Scientist: The target is a transcriptional regulator from Pseudomonadota, possibly just one domain of it: MNSNIRGACLQPAGPHFQRPSGDEVREVLHLAGFTAGQASRAVGLGAQGDRTVRRWISEESAIPYACWALLCEFAGLGCIWKSD

The starting binder is a 125-residue nanobody: EVQLVESGGGVVQPGRSLRLSCAASGFAIRSRVMHWVRQAPGKGLEWIGNINFFGFTNYNPSLKSLVTISRDDSTNTLYLQMNSLRAEDTAIYYCARIGYRPKGGDTVVAGFAYWGKGTLVTVSS

How does it sit on the target?

Colleague: Every structure and binding outcome here comes from computation, with nothing measured. Numbering runs sequentially along each chain, without an antibody scheme.

All three binding loops take part. In CDR1, Arg32 forms a salt bridge with target Glu73. In CDR2, Asn52 hydrogen-bonds to target Gly33 and Gln38, while Phe53, Phe54 and Phe56 cover the surface around target Phe34 and Gln38. In CDR3, Tyr100 lies against target Leu31 and Leu77, and Asp106 and Val108 pair backbone to backbone with the target's N-terminal loop.

Scientist: Would Asn52 to Ser with Phe56 to Glu, both in CDR2, help or hurt the interaction?

Colleague: Hurt, by prediction. Asn52 bridges the target's Gly33 backbone and Gln38, and Phe56 rests on that glutamine. Serine may be too short to bridge, and glutamate replaces a ring with a charge. The candidate has no reliable pose, so these are inferences.

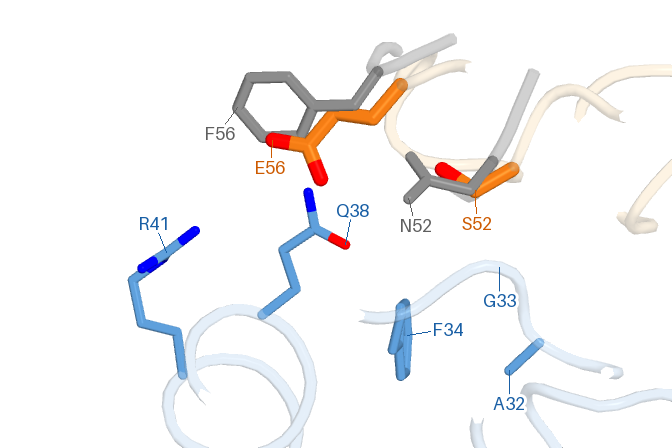
Asn52 to Ser and Phe56 to Glu near target Gly33, Phe34 and Gln38, with old side chains gray, new ones orange and target residues blue. Dashes in these pictures mark polar contacts in a single prediction; the discussion ignores those that don't recur across predictions.

Scientist: If Val109 to Ile and Ala110 to Val were made in CDR3, would binding suffer?

Colleague: No, it is predicted to hold about steady. Ile109 reaches target Asn2. Val110 keeps target Leu31, adds Leu77 and makes a backbone hydrogen bond with Ser3. However, binder Tyr100 loses target Leu31 and Ala75, so gains and losses may cancel. Neither mutation is kept.

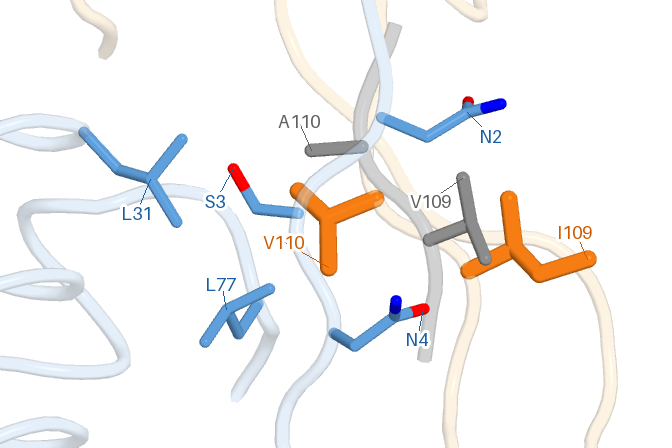
Val109 to Ile and Ala110 to Val near target Asn2, Ser3, Leu31 and Leu77.

Scientist: What is the expected effect of His35 to Ser in CDR1 with Asp106 to Leu in CDR3?

Colleague: They are expected to diminish binding. His35 only grazes target Met1, and Asp106 bonds to target Gly7 through its backbone, which leucine could also do. With no dependable new pose, the contacts don't explain the loss.

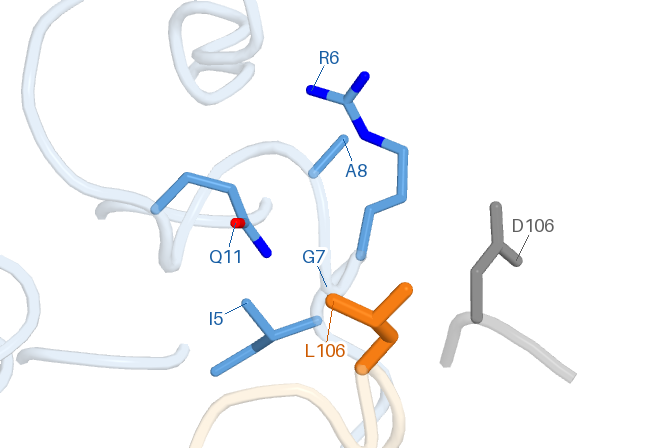
Asp106 to Leu, overlaid on the earlier pose, near target Arg6, Gly7 and Ala8.

Scientist: Would you expect Arg32 to Asn in CDR1 with Phe56 to Leu to loosen the binder's hold?

Colleague: Yes, the modelled hold loosens, and the placement becomes uncertain. Short, neutral asparagine cannot replace Arg32's salt bridge to target Glu73, and leucine offers target Gln38 no flat ring. Either could be responsible.

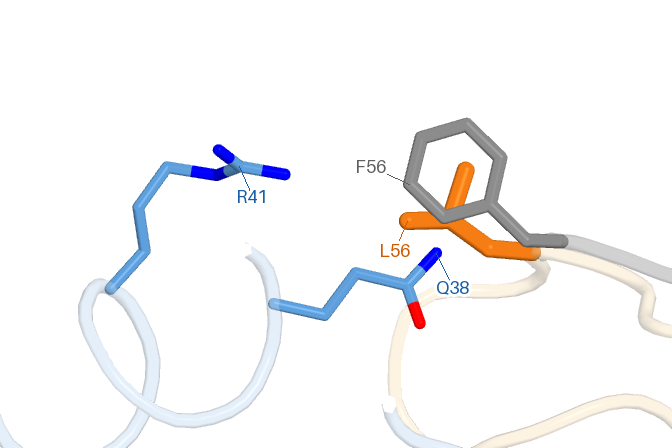
Phe56 to Leu beside target Gln38 and Arg41.

Scientist: Say whether Phe54 to Val with Phe56 to Ser, in CDR2, raises binding.

Colleague: It doesn't; predicted binding falls, with no clear pose. Phe54 spans target Phe34, Gln38, Arg41 and Ala42, with Phe56 alongside on Gln38. Two smaller side chains probably leave much of that largely helical patch uncovered.

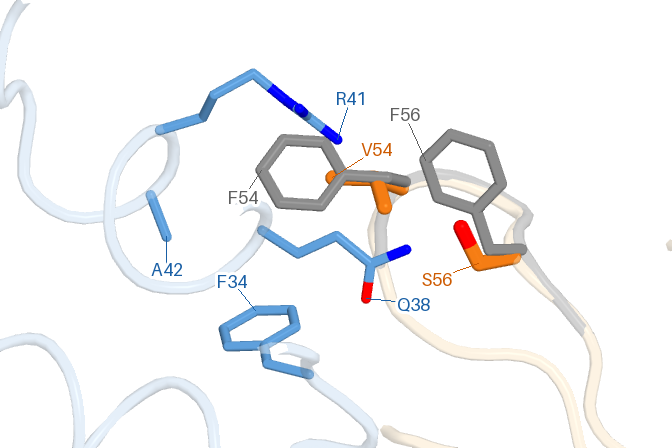
Phe54 to Val and Phe56 to Ser, overlaid on the earlier pose, near target Phe34, Gln38, Arg41 and Ala42.

Scientist: Is Val109 to Ser with Ala110 to Trp harmful or helpful?

Colleague: Harmful, the prediction suggests. Val109 merely brushes target Ser3 and Asn4, while Ala110 sets its methyl against target Leu31. Tryptophan may be too bulky there, though there is no trustworthy pose to confirm it.

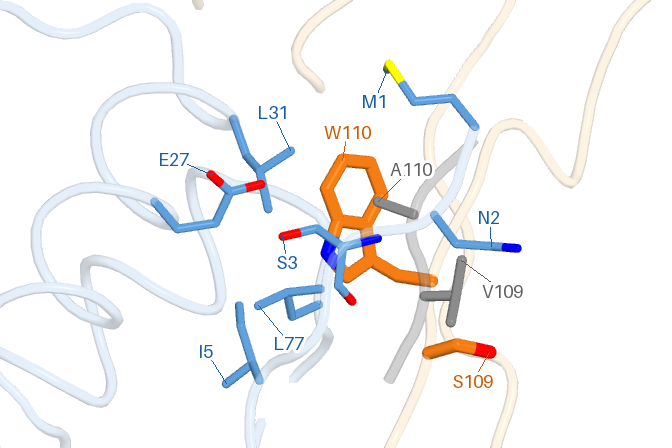
Val109 to Ser and Ala110 to Trp near target Ser3, Leu31 and Leu77.

Scientist: Would Val33 to Glu in CDR1 with Phe54 to Thr help or hurt?

Colleague: Hurt, as computed, and the binder finds no settled position. Val33 touches target Ala32, a nonpolar contact that could poorly accommodate a charge. Threonine also lacks the reach of Phe54 across the target's helix.

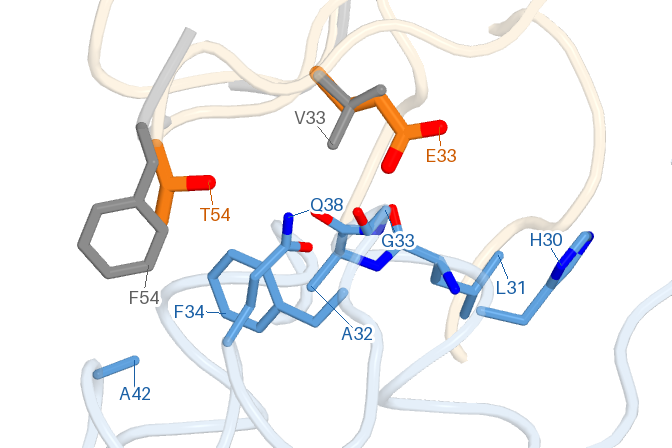
Val33 to Glu and Phe54 to Thr, overlaid on the earlier pose, near target Ala32, Phe34 and Gln38.

Scientist: If Val109 to Gln accompanied Ala110 to Trp, would binding suffer?

Colleague: Yes, predicted binding suffers, again without a reliable pose. The shared tryptophan makes crowding near target Leu31 plausible. But both candidates also make binder position 109 polar, so tryptophan's effect isn't isolated.

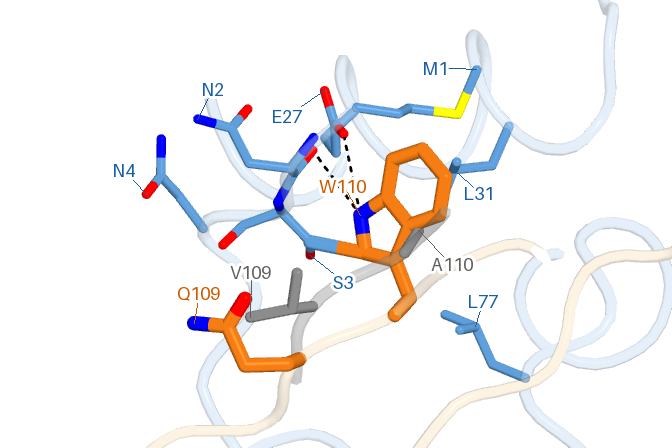
Val109 to Gln and Ala110 to Trp near target Ser3, Asn4 and Leu31.

Scientist: What should I expect from Val33 to Trp with Phe54 to Ile?

Colleague: Weaker predicted binding. Tryptophan may overfill valine's place against target Ala32. Isoleucine keeps position 54 hydrophobic but lacks the ring that meets target Phe34. The new contacts are too uncertain to separate these explanations.

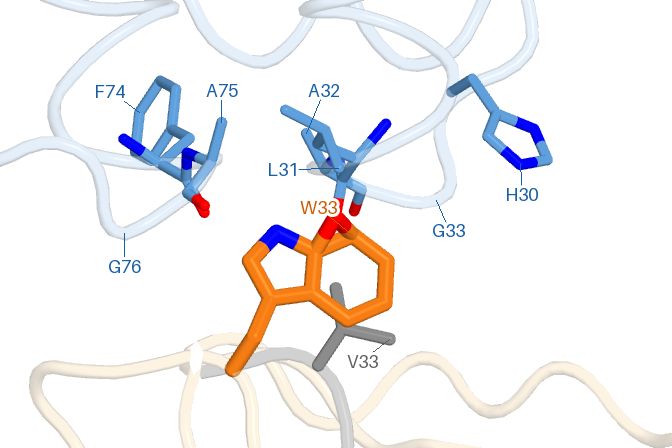
Val33 to Trp near target Leu31, Ala32 and Gly33.

Scientist: Would Val33 to Tyr with Asp106 to Ile loosen the hold?

Colleague: Yes, it is predicted to loosen, with no convincing placement. Tyrosine is another large ring beside target Ala32, and branched isoleucine might alter the backbone shape that pairs with target Gly7.

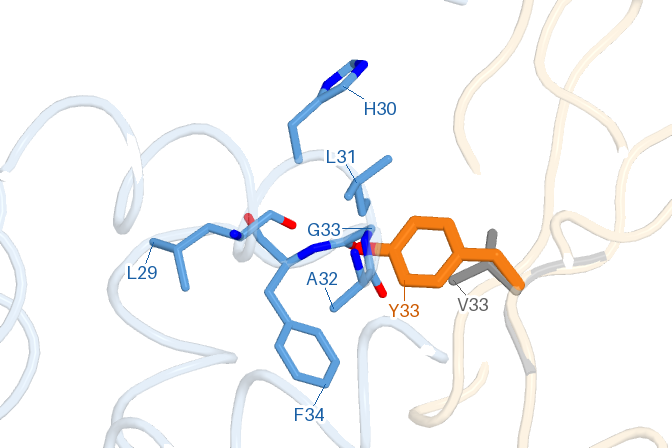
Val33 to Tyr, overlaid on the earlier pose, near target Leu31, Ala32 and Gly33.

Scientist: Does Val33 to Pro, with Ile98 to Arg in CDR3, raise binding?

Colleague: It doesn't; it lowers computed binding and leaves the pose unresolved. The original residues touch target Ala32 and Met1, respectively. Proline could distort CDR1, while arginine brings bulk and charge. The starting design remains the best so far.

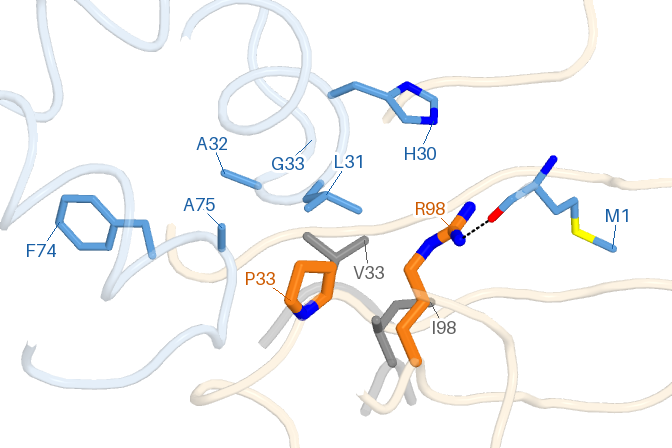
Val33 to Pro and Ile98 to Arg near target Met1, Leu31 and Ala32.

Scientist: Is Ile98 to Lys with Gly111 to Ser, both in CDR3, harmful or helpful?

Colleague: Helpful, according to the prediction. Ile98 rests on target Met1, which Gly111 just brushes. Afterward, Lys98 only grazes target Leu31 and Ser111 has no consistent partner, so the contacts don't explain the gain. Serine might restrain the loop more than glycine does. Both mutations carry forward into the best design so far.

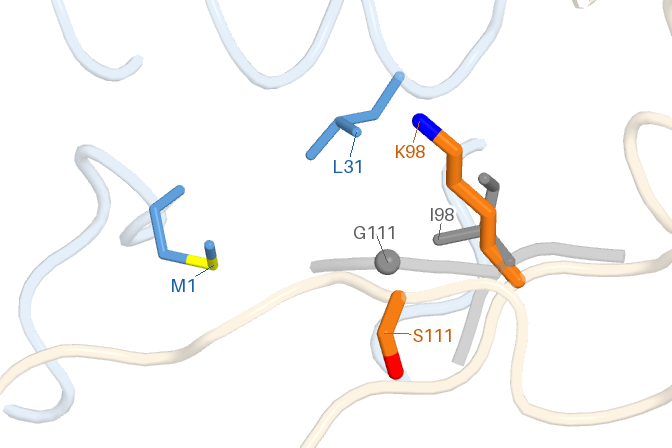
Ile98 to Lys and Gly111 to Ser near target Met1 and Leu31.

Scientist: On that background, would Asn52 to Ile with Phe54 to His help or hurt?

Colleague: Hurt badly, by prediction, leaving no credible pose. Isoleucine's side chain cannot make Asn52's hydrogen bonds to target Gly33 and Gln38. Histidine is smaller and more polar than phenylalanine, and may suit target Phe34 and Ala42 less well.

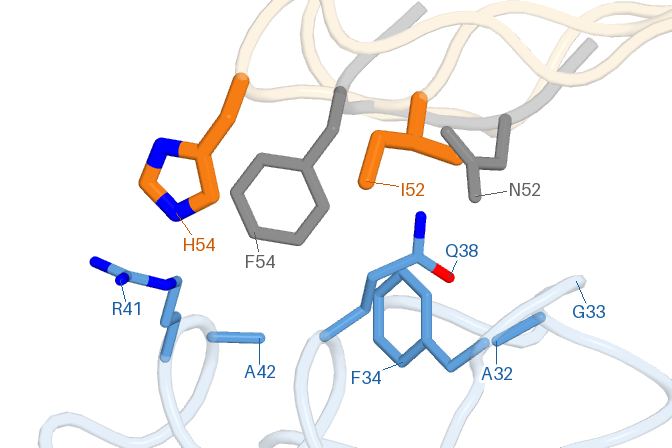
Asn52 to Ile and Phe54 to His near target Gly33, Phe34, Gln38 and Ala42.

Scientist: With Tyr100 to Asn and Val109 to Thr in CDR3, would binding suffer?

Colleague: Yes, modelled binding suffers severely. Tyr100 lies across target Leu31, Ala75, Gly76 and Leu77 and hydrogen-bonds to the Ala75 backbone, whereas Val109 scarcely reaches target Ser3. Losing the ring is the likelier cause, though the mutations come together and the new pose is uncertain.

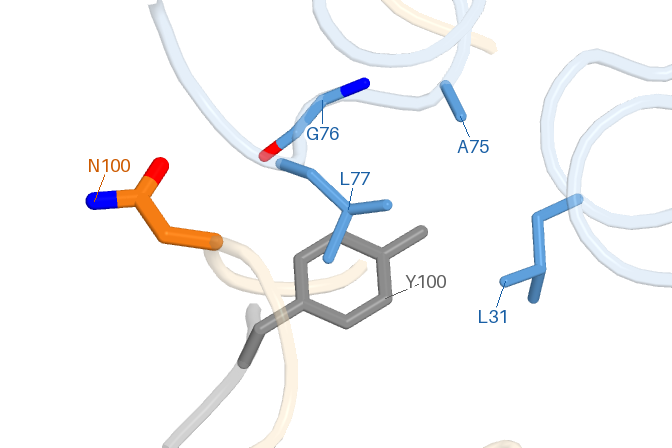
Tyr100 to Asn, overlaid on the earlier pose, near target Leu31, Ala75, Gly76 and Leu77.

Scientist: What is the expected effect of Asn52 to Gln with Val108 to Ser in CDR3?

Colleague: Binding is expected to diminish sharply, with no firm placement. Glutamine keeps the amide, but its extra carbon may misalign the bonds to target Gly33 and Gln38. Serine could retain Val108's backbone bond to target Ile5, yet offers little nonpolar surface to target Leu10.

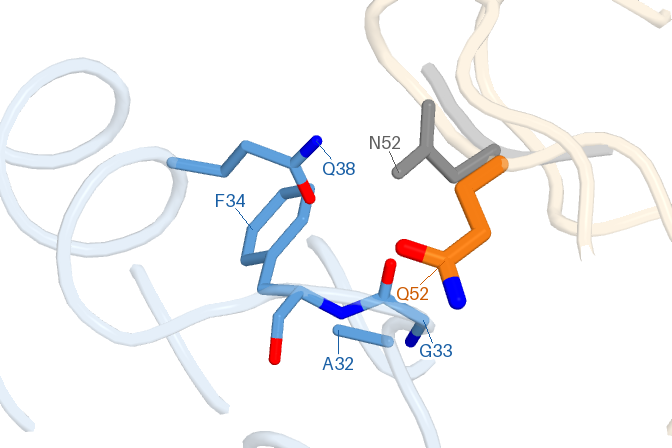
Asn52 to Gln, overlaid on the earlier pose, near target Gly33, Phe34 and Gln38.

Scientist: Would you expect Lys98 to Leu with Ala110 to Met to loosen the hold?

Colleague: Yes, the predicted hold loosens. Leu98 regains target Met1, and Met110 presses on target Ser3, Leu31 and Leu77, where alanine makes only light contact with the first two. But binder Tyr100 loses target Leu31, Gly76 and its bond to Ala75. As with valine, a larger residue at 110 seems to compete with that ring. Neither mutation stays.

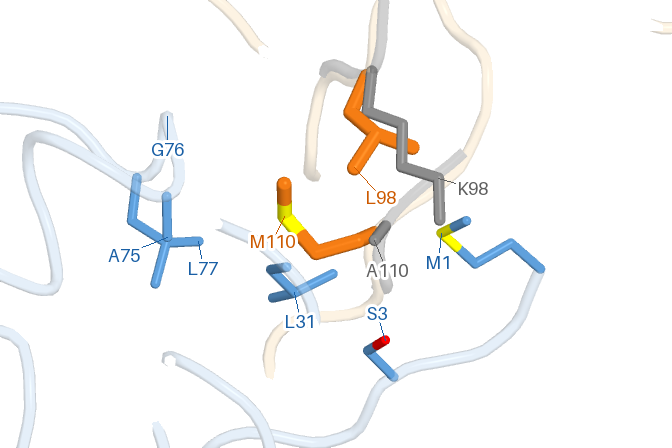
Lys98 to Leu and Ala110 to Met near target Met1, Ser3, Leu31 and Leu77.

Scientist: Say whether Phe56 to Thr with Tyr100 to Trp raises binding.

Colleague: It does, by a large predicted margin. Thr56 hydrogen-bonds to target Gln38, where phenylalanine simply rests against it. Trp100 keeps target Leu31, Leu77 and the Ala75 backbone bond, and reaches Ile5. Binder Arg32 adds a bond to the target's Glu73 backbone, and binder Lys98 and Thr107 settle against target Leu31 and Asn4, respectively.

There are losses too: binder Asn52 leaves target Phe34, and binder Val108 leaves target Leu10. A polar partner for glutamine and a broader ring on the leucines could each contribute. Both carry forward.

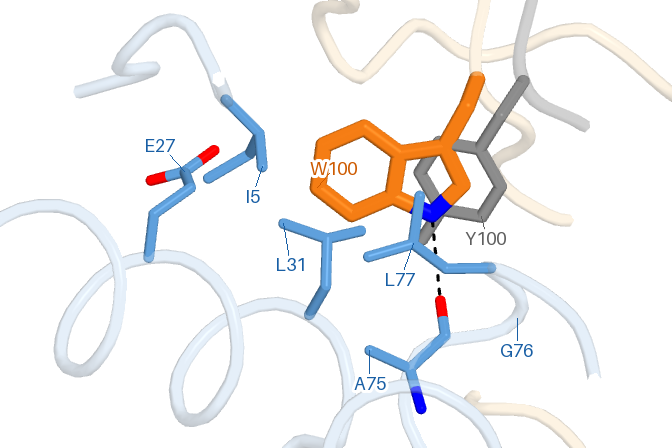
Tyr100 to Trp near target Ile5, Leu31, Ala75 and Leu77.

Scientist: Is Trp100 to Phe with Lys103 to Gly, both in CDR3, harmful or helpful?

Colleague: Helpful, as modelled. Phe100 gives up target Ile5 and the Ala75 bond but covers Leu31, Gly76 and Leu77. Lys103 hardly meets target Asn4, whereas Gly103 hydrogen-bonds to it through its own backbone. Binder Thr107 also bonds to that asparagine, and target Asn2 gains a bond from binder Lys98 and contact with Ala110.

Binder Lys98 and Val108 lose their packing on target Leu31 and Ile5, respectively. Glycine's flexibility may let CDR3 fit the target's N-terminal loop better, though neither mutation is isolated. This becomes the best design so far.

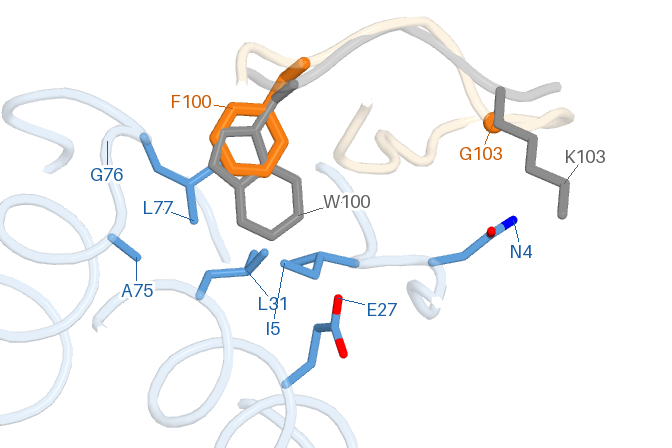
Trp100 to Phe and Lys103 to Gly near target Asn4, Leu31, Gly76 and Leu77.

Scientist: Would Ser31 to Phe in CDR1 with Phe53 to Gln in CDR2 help or hurt?

Colleague: Hurt greatly, in the prediction. Binder position 31 only skims target Phe74 either way. Gln53 keeps Phe53's contact with target Phe74 and adds Phe34, but a polar amide is probably a poor substitute for a ring among aromatics. Binder Arg32 also loses target Gly76, and binder Ala110 loses its packing on target Asn2. The pair is dropped.

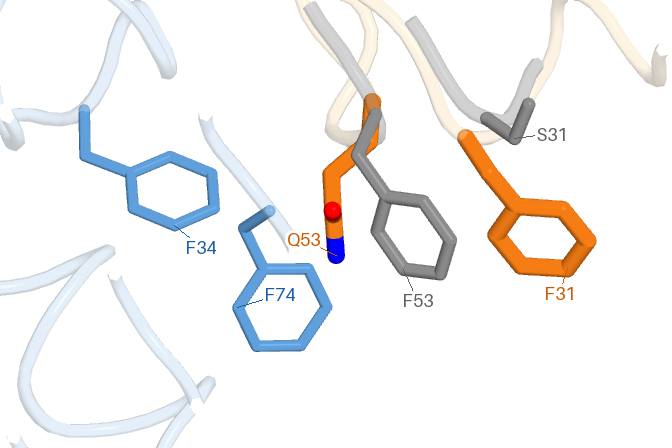
Ser31 to Phe and Phe53 to Gln near target Phe34 and Phe74.

Scientist: Which candidate ranks highest overall?

Colleague: The one that differs from the start by Phe56 to Thr, Ile98 to Lys, Tyr100 to Phe, Lys103 to Gly and Gly111 to Ser. Its predicted binding is far better than the start's, and its interface is confidently modelled.

Its sequence is: EVQLVESGGGVVQPGRSLRLSCAASGFAIRSRVMHWVRQAPGKGLEWIGNINFFGTTNYNPSLKSLVTISRDDSTNTLYLQMNSLRAEDTAIYYCARKGFRPGGGDTVVASFAYWGKGTLVTVSS

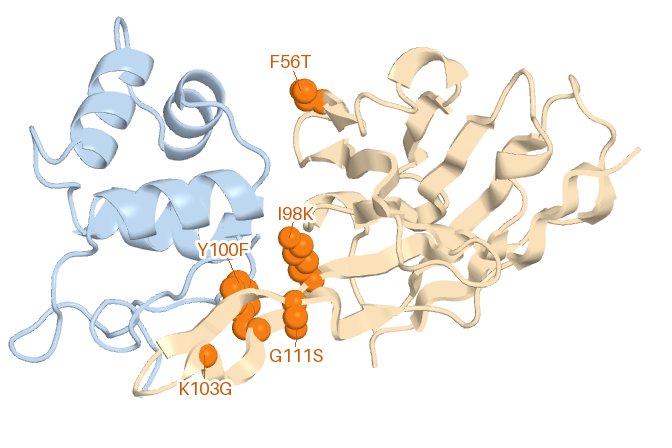
The whole final complex, with the target pale blue, the binder pale orange and side chains that differ from the start as orange spheres.

Scientist: What does this target want from a binder?

Colleague: The predictions favor aromatic rings on its hydrophobic patches: binder Phe53 on target Phe74, binder Phe54 across target Phe34 and the adjoining helix, and a ring at binder position 100 on target Leu31 and Leu77. That last ring need not make a hydrogen bond.

Around those, they favor well-placed polar groups: Arg32 for target Glu73, Asn52 for target Gly33 and Gln38, and Thr56 for the same glutamine. They also favor a CDR3 carrying Lys98, Gly103 and Ser111 that follows the target's N-terminal loop, hydrogen-bonding to its Asn2 and Asn4 and pairing with its backbone at Ile5 and Gly7.

Since the mutations come in pairs, advice on any single position is an inference. Still, the predictions favor keeping binder Val33 and a small residue at 110. They weigh against replacing Arg32, Asn52 or Asp106, crowding the ring at 100, or exchanging the rings at 53, 54 and 100 for small or polar side chains.